Student: The target is ribosomal RNA small subunit methyltransferase D from Buchnera aphidicola.

Target sequence: MQNKYKKRIRIISGIFRGRVLHSIKNFNIRPTGNRVKETLFNWLNPYIKNKNCLDCFAGSGNLSIESISRLAHSVTALEINKKLFYALLNTIKNFSINSVLTFNTDTITWLKKNGKPFDIIYLDPPFHDFKLLKNTIILLKKIIGYIKNLLFILNNVKNL

Starting binder: MQIFMINIDNTEDGITLKVRDANGDLHLFRYDKETKTFEFLETESEEGLEDAEALARFIAKILA

Predicted structure:
């Protein structure tokens, strides 16, 4: 059976709890599952309120919107795929969110031009792209200098 | 797929890395900037330590 089993992405907690993100169905795009997201945000819960977050590979906003729902101060969301970027923009508009700034951009290019600090950084590159992950962390050096940072890496690290 | 949370404290003396692995276990490492040595300090479980250490070494090398 050719079953394109698509998980509905739901905001787990916070001011948008229970609302559904409408992701673009795509064979090559994998949204972070609700179980993985629940684990990640259970770990983040003591830290996330009023924090500035960077979502390096935002997709349609699964981690970004959950962050705002849990009262992060801001999210800067980077996404190279136009369809996913516009899906995120539509979600921001529909949820009346003013604290997410999105860029349709290559993450490496954006990080070369920008060095402002962030408290929390999400690193969930597509397709287990370890070279992209490594290059992104190298560019994050100027952001994670003399301040405490939380990095979240959703990948297999055995190839580092 | 694995998830990690890495708390990084980068100071003039060194880099402290607290890595929480996919099982929720904490692993603590430090890179001493004066001696240029990477040290394993403690772990909650031997499971996941190898991956946590590899990640911590990689980040410390970049930041050092």
């Amino acid at each position: 059976m050719q079953n394109k089993y698509k998980k509905r992405i739901r905001i787990i907690s916070g001011i948008f709890r229970g609302r559904v993100l409408h992701s673009i169905k795509n064979f090559n795009i994998r949204p972070t599952g609700n179980r993985v997201k629940e684990t990640l945000f259970n770990w983040l819960n003591p830290y996330i309120k009023n924090k500035n977050c960077l979502d390096c590979f935002a997709g349609s906003g699964n981690l970004s919107i959950e962050s705002i729902s849990r009262l992060a101060h801001s999210v800067t969301a980077l996404e190279i795929n136009k369809k996913l970027f516009y899906a995120l923009l539509n979600t921001i508009k529909n949820f009346s969110i003013n604290s997410v700034l999105t860029f349709n951009t290559d993450t490496i290019t954006w990080l070369k031009k920008n060095g402002k600090p962030f408290d929390i950084i999400y690193l969930d590159p597509p397709f287990h792209d370890f070279k992209l992950l490594k290059n992104t962390i190298i560019l994050l050096k100027k952001i994670i200098g003399y301040i405490k940072n939380l990095l979240f890496i959703l990948n297999n690290v055995k190839n580092l | 797929m694995q998830i990690f949370m890495i708390n990084i404290d980068n100071t003039e003396d060194g880099i402290t890395l607290k890595v929480r692995d996919a099982n929720g276990d904490l692993h603590l490492f430090r890179y001493d900037k004066e001696t240029k040595t990477f040290e394993f300090l403690e772990t909650e479980s031997e499971e996941g330590l190898e991956d946590a250490e590899a990640l911590a070494r990689f980040i410390a090398k970049i930041l050092a």

Tutor: All structures and outcomes here are computed predictions, not laboratory measurements.

Student: What does p.Phe58Trp/p.Leu63Phe, in the binder's helix, do as a first step?

Tutor: It is predicted to be neutral, so the starting design remains the parent, the best so far on which each step builds. Trp58 keeps target Lys134, Ile137 and Leu160 and adds Leu133. Phe63 stays by target Lys141 but trades Ile144 for Ile137 and Ile147. Binder Ile8 loses its backbone hydrogen bond to target Asn149, perhaps offsetting any gain.

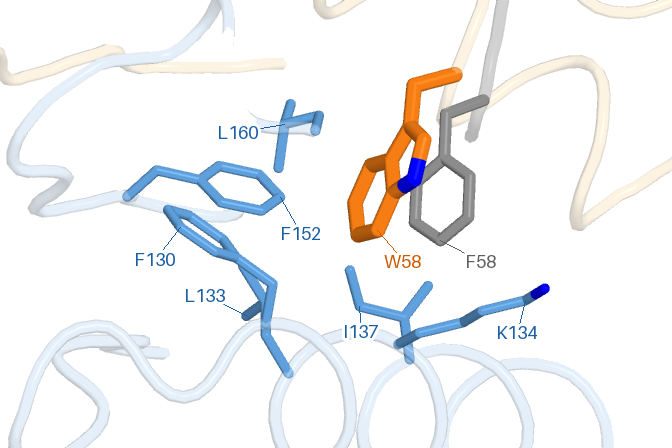
The p.Phe58Trp change, old side chain gray and new orange, with target residues including Leu133, Lys134 and Ile137 in blue. Here and below, any dashes link polar atoms that lie close in one sampled model; some don't hold up in repeat predictions, and the text doesn't count them.

Student: And p.Ile62Phe, in the same helix?

Tutor: Computed binding stays about level, and the parent is kept. Ile62 lies against target Ile137, Ile138 and Lys141, with a hydrogen bond from its backbone to that lysine. Phenylalanine retains only Ile138, so this position seems to have some latitude.

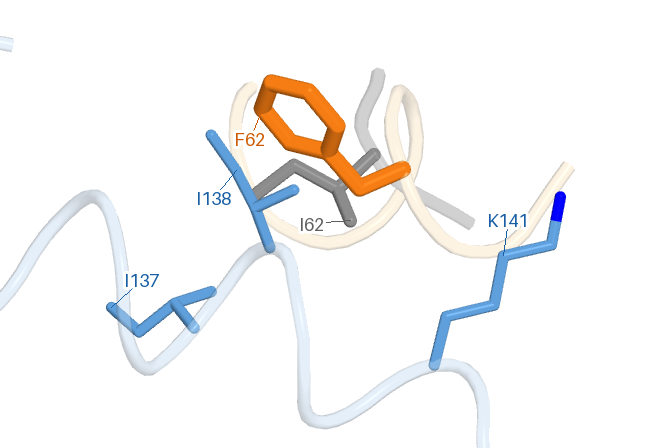
The p.Ile62Phe change beside target Ile137, Ile138 and Lys141.

Student: What about p.Leu55Gly?

Tutor: It underperforms in silico. Leu55 nestles among target Ile153, Val157 and Leu160, whereas glycine only grazes Val157. Removing the side chain probably leaves this hydrophobic patch poorly covered, and glycine may also loosen the binder's helix.

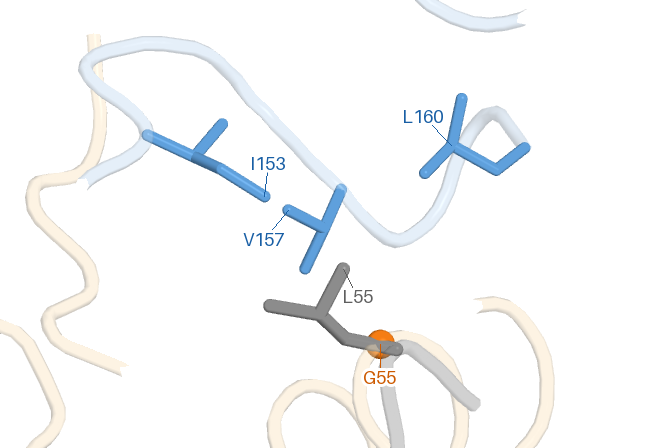
The p.Leu55Gly change with target Ile153, Val157 and Leu160.

Student: How does p.Glu12Tyr/p.Arg20Trp/p.Asp51Ser fare?

Tutor: Computed binding goes down. In the binder's second strand, Arg20 rests against target Trp43, which the new tryptophan hardly reaches. In the helix, Ser51 gives up aspartate's contacts with target Val157 and Lys158. Loop position 12 has no lasting contact either way. The lost contacts may matter, but the changes cannot be separated.

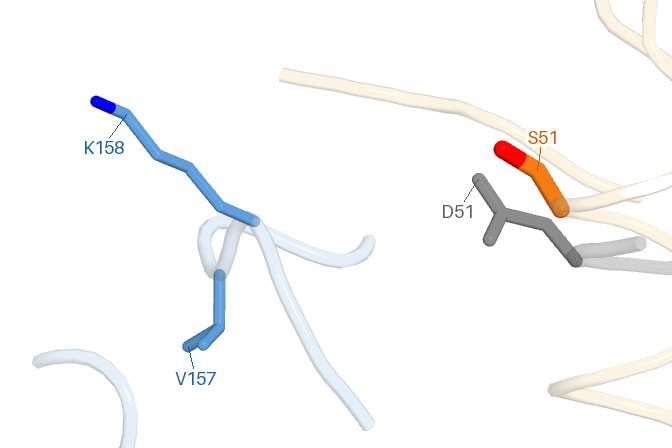
The p.Asp51Ser change near target Val157 and Lys158.

Student: What happens with p.Ile6Asp, in the first strand?

Tutor: It is predicted to be strongly deleterious. Ile6 forms a backbone hydrogen bond with target Leu151 and leans on Ile153. Aspartate merely brushes that stretch, and binder Gln2 loses its backbone bond to target Asn155. A charge is costly to bury among hydrophobic groups, and aspartate forms strands poorly, so it probably disturbs the pairing of the two backbones.

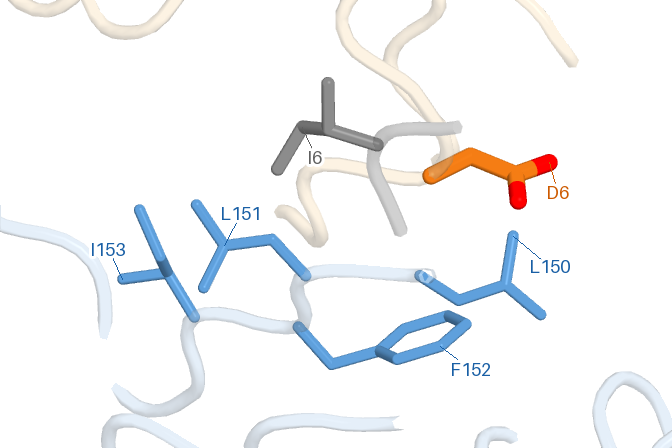
The p.Ile6Asp change alongside target Leu150, Leu151, Phe152 and Ile153.

Student: And p.Gln2Asn/p.Phe4Tyr?

Tutor: This pair outperforms the parent in silico and is carried forward. Asn2, in the opening loop, keeps the backbone bond to target Asn155. Tyr4, in the first strand, keeps the backbone bond to target Ile153 and the contact with Val157. With the same partners before and after, the contacts don't explain the gain.

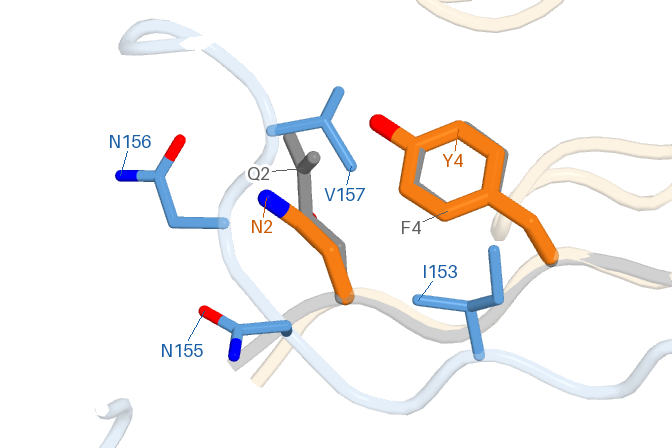
The p.Gln2Asn/p.Phe4Tyr changes with target Ile153, Asn155, Asn156 and Val157.

Student: On that new parent, what does p.Met5Asn/p.Ile62Phe do?

Tutor: It is expected to reduce affinity greatly. Met5, in the first strand, spans target Trp43, Leu150 and Phe152, while the shorter, polar asparagine meets only Trp43. Phe62 exchanges target Ile137 for Lys134, and binder Tyr4 loses its backbone bond. Since p.Ile62Phe alone is neutral on the earlier parent, Asn5 is the likelier cause.

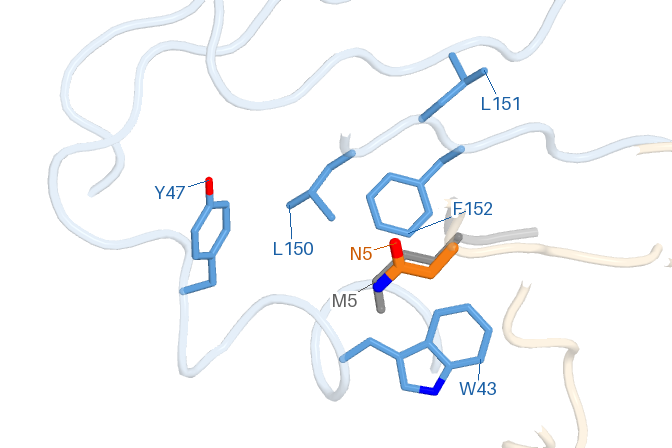
The p.Met5Asn change facing target Trp43, Leu150 and Phe152.

Student: How about p.Ile6Met/p.Asp51Met/p.Ile62Val?

Tutor: Computed binding goes down sharply. Met6 preserves the backbone bond but loses isoleucine's packing against target Leu151 and Ile153. Met51 adds target Val157, and Val62 retains target Ile137 and Ile138. Flexible methionine may support the strand less well than isoleucine, which branches at its beta carbon, though no change is isolated here.

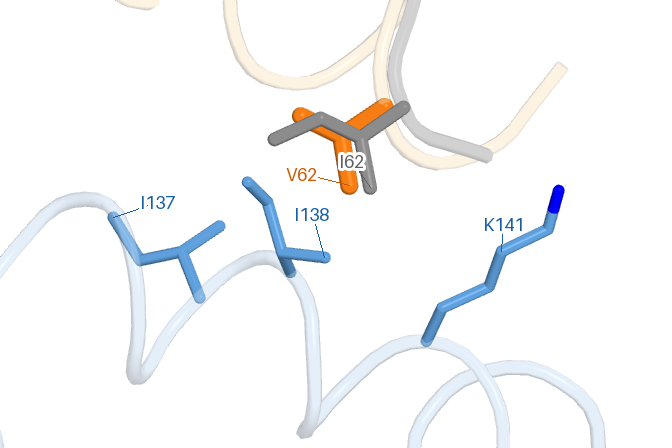
The p.Ile62Val change next to target Ile137, Ile138 and Lys141.

Student: What does p.Met5Tyr do by itself?

Tutor: It underperforms in silico by a wide margin. Tyrosine keeps methionine's partners, target Trp43, Leu150 and Phe152, and adds Leu44, so lost contacts are not the explanation. Perhaps the rigid ring or its hydroxyl sits awkwardly where methionine can bend to fit.

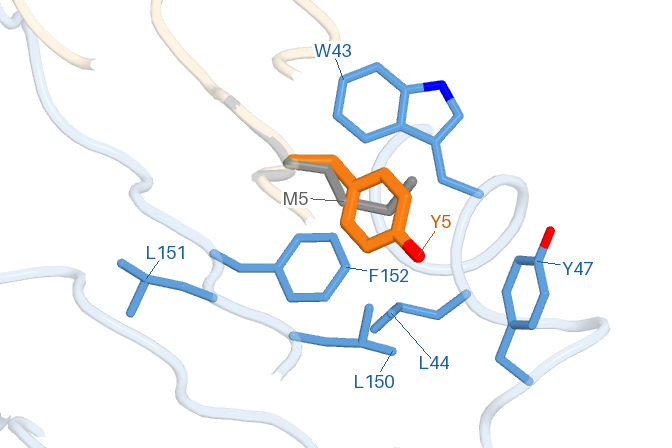
The p.Met5Tyr change among target Trp43, Leu44, Leu150 and Phe152.

Student: And p.Asn10Asp, farther along that strand?

Tutor: The change is predicted to be deleterious. Asn10 hydrogen-bonds to the backbone of target Gly145, while aspartate only skims target Lys141. The backbone bonds from binder positions 2, 4 and 6 disappear too. Asparagine's amide can donate a hydrogen bond and aspartate's carboxylate cannot, which suggests that this link helps hold the strand in place.

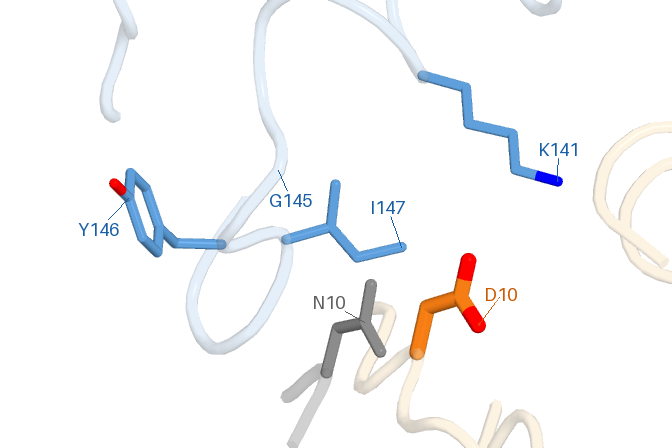
The p.Asn10Asp change near target Lys141 and Gly145.

Student: What comes of p.Tyr4Thr/p.Ile6Tyr?

Tutor: Expected affinity is much reduced. Positions 4 and 6 lose their backbone bonds to target Ile153 and Leu151 and make only glancing contact, while binder Asn2 lets go of target Asn155. Tyrosine may be too bulky at 6, or threonine too small at 4 to reach target Val157.

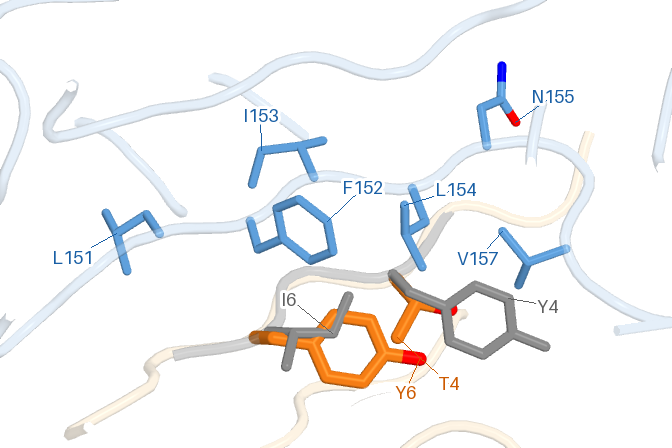
The p.Tyr4Thr/p.Ile6Tyr changes along target Leu151, Phe152, Ile153 and Val157.

Student: And p.Asp9Tyr/p.Arg20Phe/p.Ile62Phe?

Tutor: Together they are predicted to be highly deleterious. Tyr9 still meets target Lys148 but lacks the complementary negative charge. Phe20 scarcely reaches arginine's partner, target Trp43, and Phe62 keeps target Ile138 while losing Ile137. The earlier neutral result for Phe62 points tentatively toward positions 9 and 20.

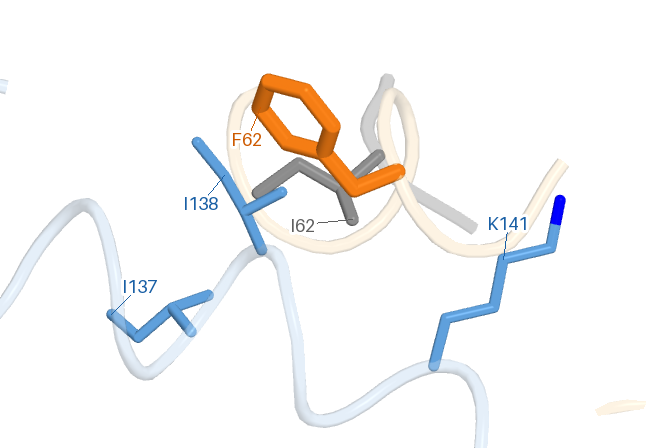
The p.Ile62Phe change in this combination, with target Ile137, Ile138 and Lys141.

Student: How does p.Arg20Met/p.Phe58Leu/p.Ile59Met compare?

Tutor: It falls far below the parent in silico. Met20 maintains contact with target Trp43, and Met59 engages target Ile137 and Phe152, where isoleucine is only marginally involved. But Leu58 loses target Lys134 and Ile137, keeping just Leu160, and the binder's first strand sheds packing. The helix may need a broad ring at 58, though the other changes could contribute.

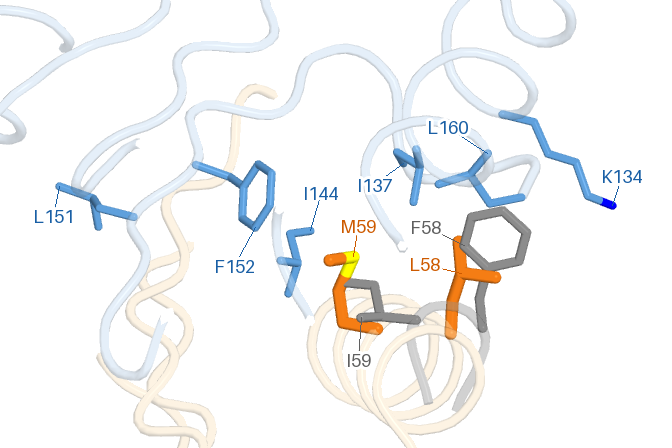
The p.Phe58Leu/p.Ile59Met changes with target Lys134, Ile137, Phe152 and Leu160.

Student: What about p.Met5Val?

Tutor: Computed binding goes down. Valine touches target Trp43 but no longer Leu150 or Phe152. Being hydrophobic is apparently not enough here, and methionine's reach seems to count as well.

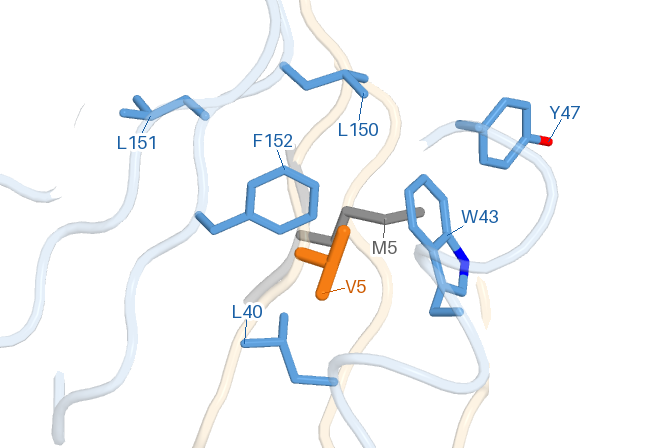
The p.Met5Val change opposite target Trp43, Leu150 and Phe152.

Student: And p.Ile3Leu, in the opening loop?

Tutor: It is expected to enhance affinity, and this design becomes the parent. Where Ile3 contacts only target Trp43, leucine also reaches Thr39, Leu40 and Leu154. Binder Met1 and Asn2 gain packing too. Moving the branch one carbon outward may let the side chain settle more comfortably against the target's helix.

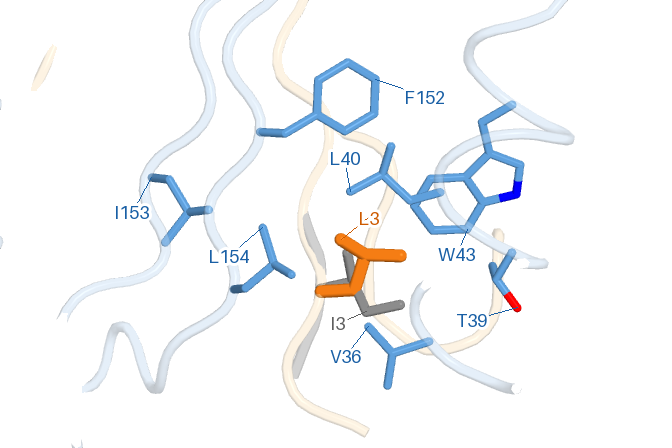
The p.Ile3Leu change amid target Thr39, Leu40, Trp43 and Leu154.

Student: What does p.Asn2Tyr/p.Met5Phe do from there?

Tutor: The pair underperforms in silico. Tyr2 keeps target Asn155 and Asn156, and Phe5 adds target Tyr47 to methionine's partners, while binder Met1 loses target Thr39. The result fits the idea that rings suit position 5 poorly even without a hydroxyl, but Tyr2 may share the cost.

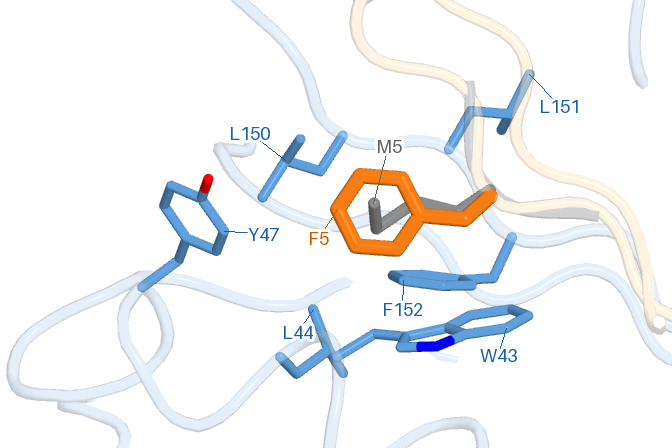
The p.Met5Phe change with target Trp43, Tyr47, Leu150 and Phe152.

Student: And p.Asn2Lys/p.Leu3Ile/p.Arg20Gln?

Tutor: A large drop in computed binding follows. Lys2 keeps its backbone bond but loses packing against target Asn155 and Asn156. Ile3 gives up target Leu40 while picking up Val36 and Phe152, and Gln20 still meets target Trp43. Undoing the beneficial leucine plausibly contributes, although the contacts hardly explain so steep a fall.

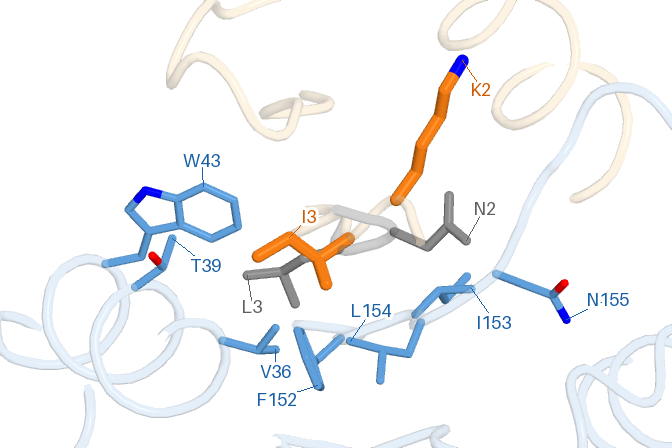
The p.Asn2Lys/p.Leu3Ile changes near target Val36, Trp43, Leu154 and Asn155.

Student: How does p.Ile6Val/p.Asn7Glu/p.Phe40Val turn out?

Tutor: It is predicted to be beneficial, and all three changes join the parent. Val6 keeps the backbone bond to target Leu151, despite losing packing against Leu151 and Ile153. Glu7 touches target Leu150 as asparagine does, and position 40, in the binder's fourth strand, has no stable contact either way. Valine favors strands, but the contacts leave the gain unexplained, and no single change can be credited.

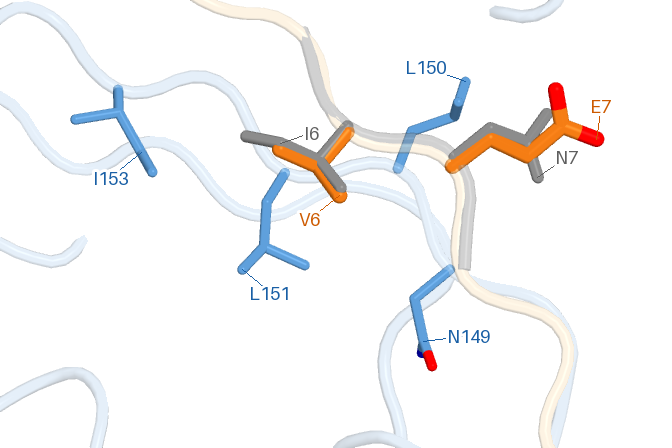
The p.Ile6Val/p.Asn7Glu changes beside target Asn149, Leu150, Leu151 and Ile153.

Student: What about p.Leu3Val?

Tutor: It is expected to reduce affinity severely. Valine retains target Val36 and Trp43 but loses Thr39, Leu40 and Leu154. Like isoleucine, it branches close to the backbone and misses Leu40, suggesting that this site prefers leucine's shape as well as its length.

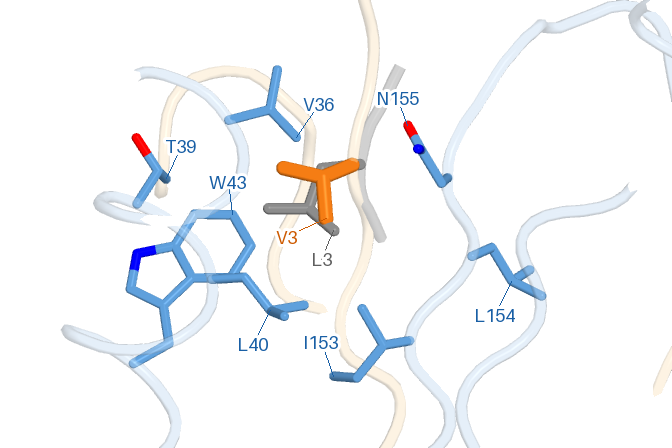
The p.Leu3Val change with target Val36, Thr39, Leu40, Trp43 and Leu154.

Student: Which design is best overall?

Tutor: The one carrying p.Gln2Asn/p.Ile3Leu/p.Phe4Tyr/p.Ile6Val/p.Asn7Glu/p.Phe40Val. It far outperforms the start in silico, and its interface is predicted with confidence.

Its sequence: MNLYMVEIDNTEDGITLKVRDANGDLHLFRYDKETKTFEVLETESEEGLEDAEALARFIAKILA

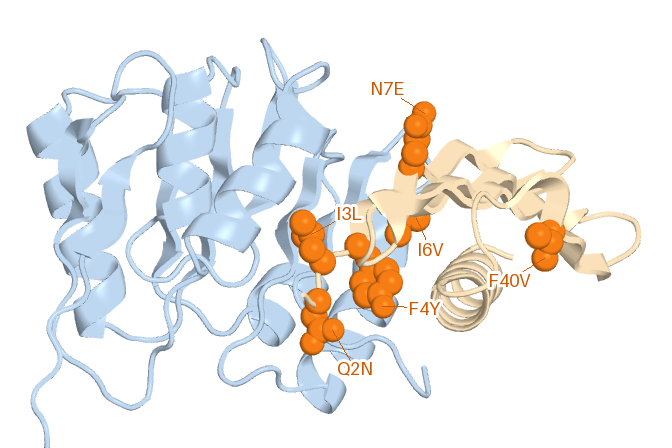
The final complex, with the target pale blue, the binder pale orange and side chains that differ from the start as orange spheres.

Student: So what does this target want from a binder?

Tutor: The predictions favor backbone pairing, with binder positions 2, 4, 6 and 8 bonded to target Asn155, Ile153, Leu151 and Asn149. Along that stretch they prefer leucine at 3 and flexible methionine at 5, both against target Trp43, a beta-branched hydrophobic residue at 6, and asparagine at 10 for the backbone of target Gly145. With less direct support, they favor Asn2, an aromatic ring at 4, Arg20 beside target Trp43, and Asp9, which forms a salt bridge with target Lys148 in the best design.

On the binder's helix, they favor hydrophobic cover: Leu55 over target Ile153 and Val157, and probably an aromatic residue at 58 near target Ile137, with more freedom at 62. They disfavor valine at 3, short or aromatic side chains at 5, aspartate at 6 or 10, and glycine at 55. Fitting each site while preserving the backbone pairing appears to matter more than adding bulk.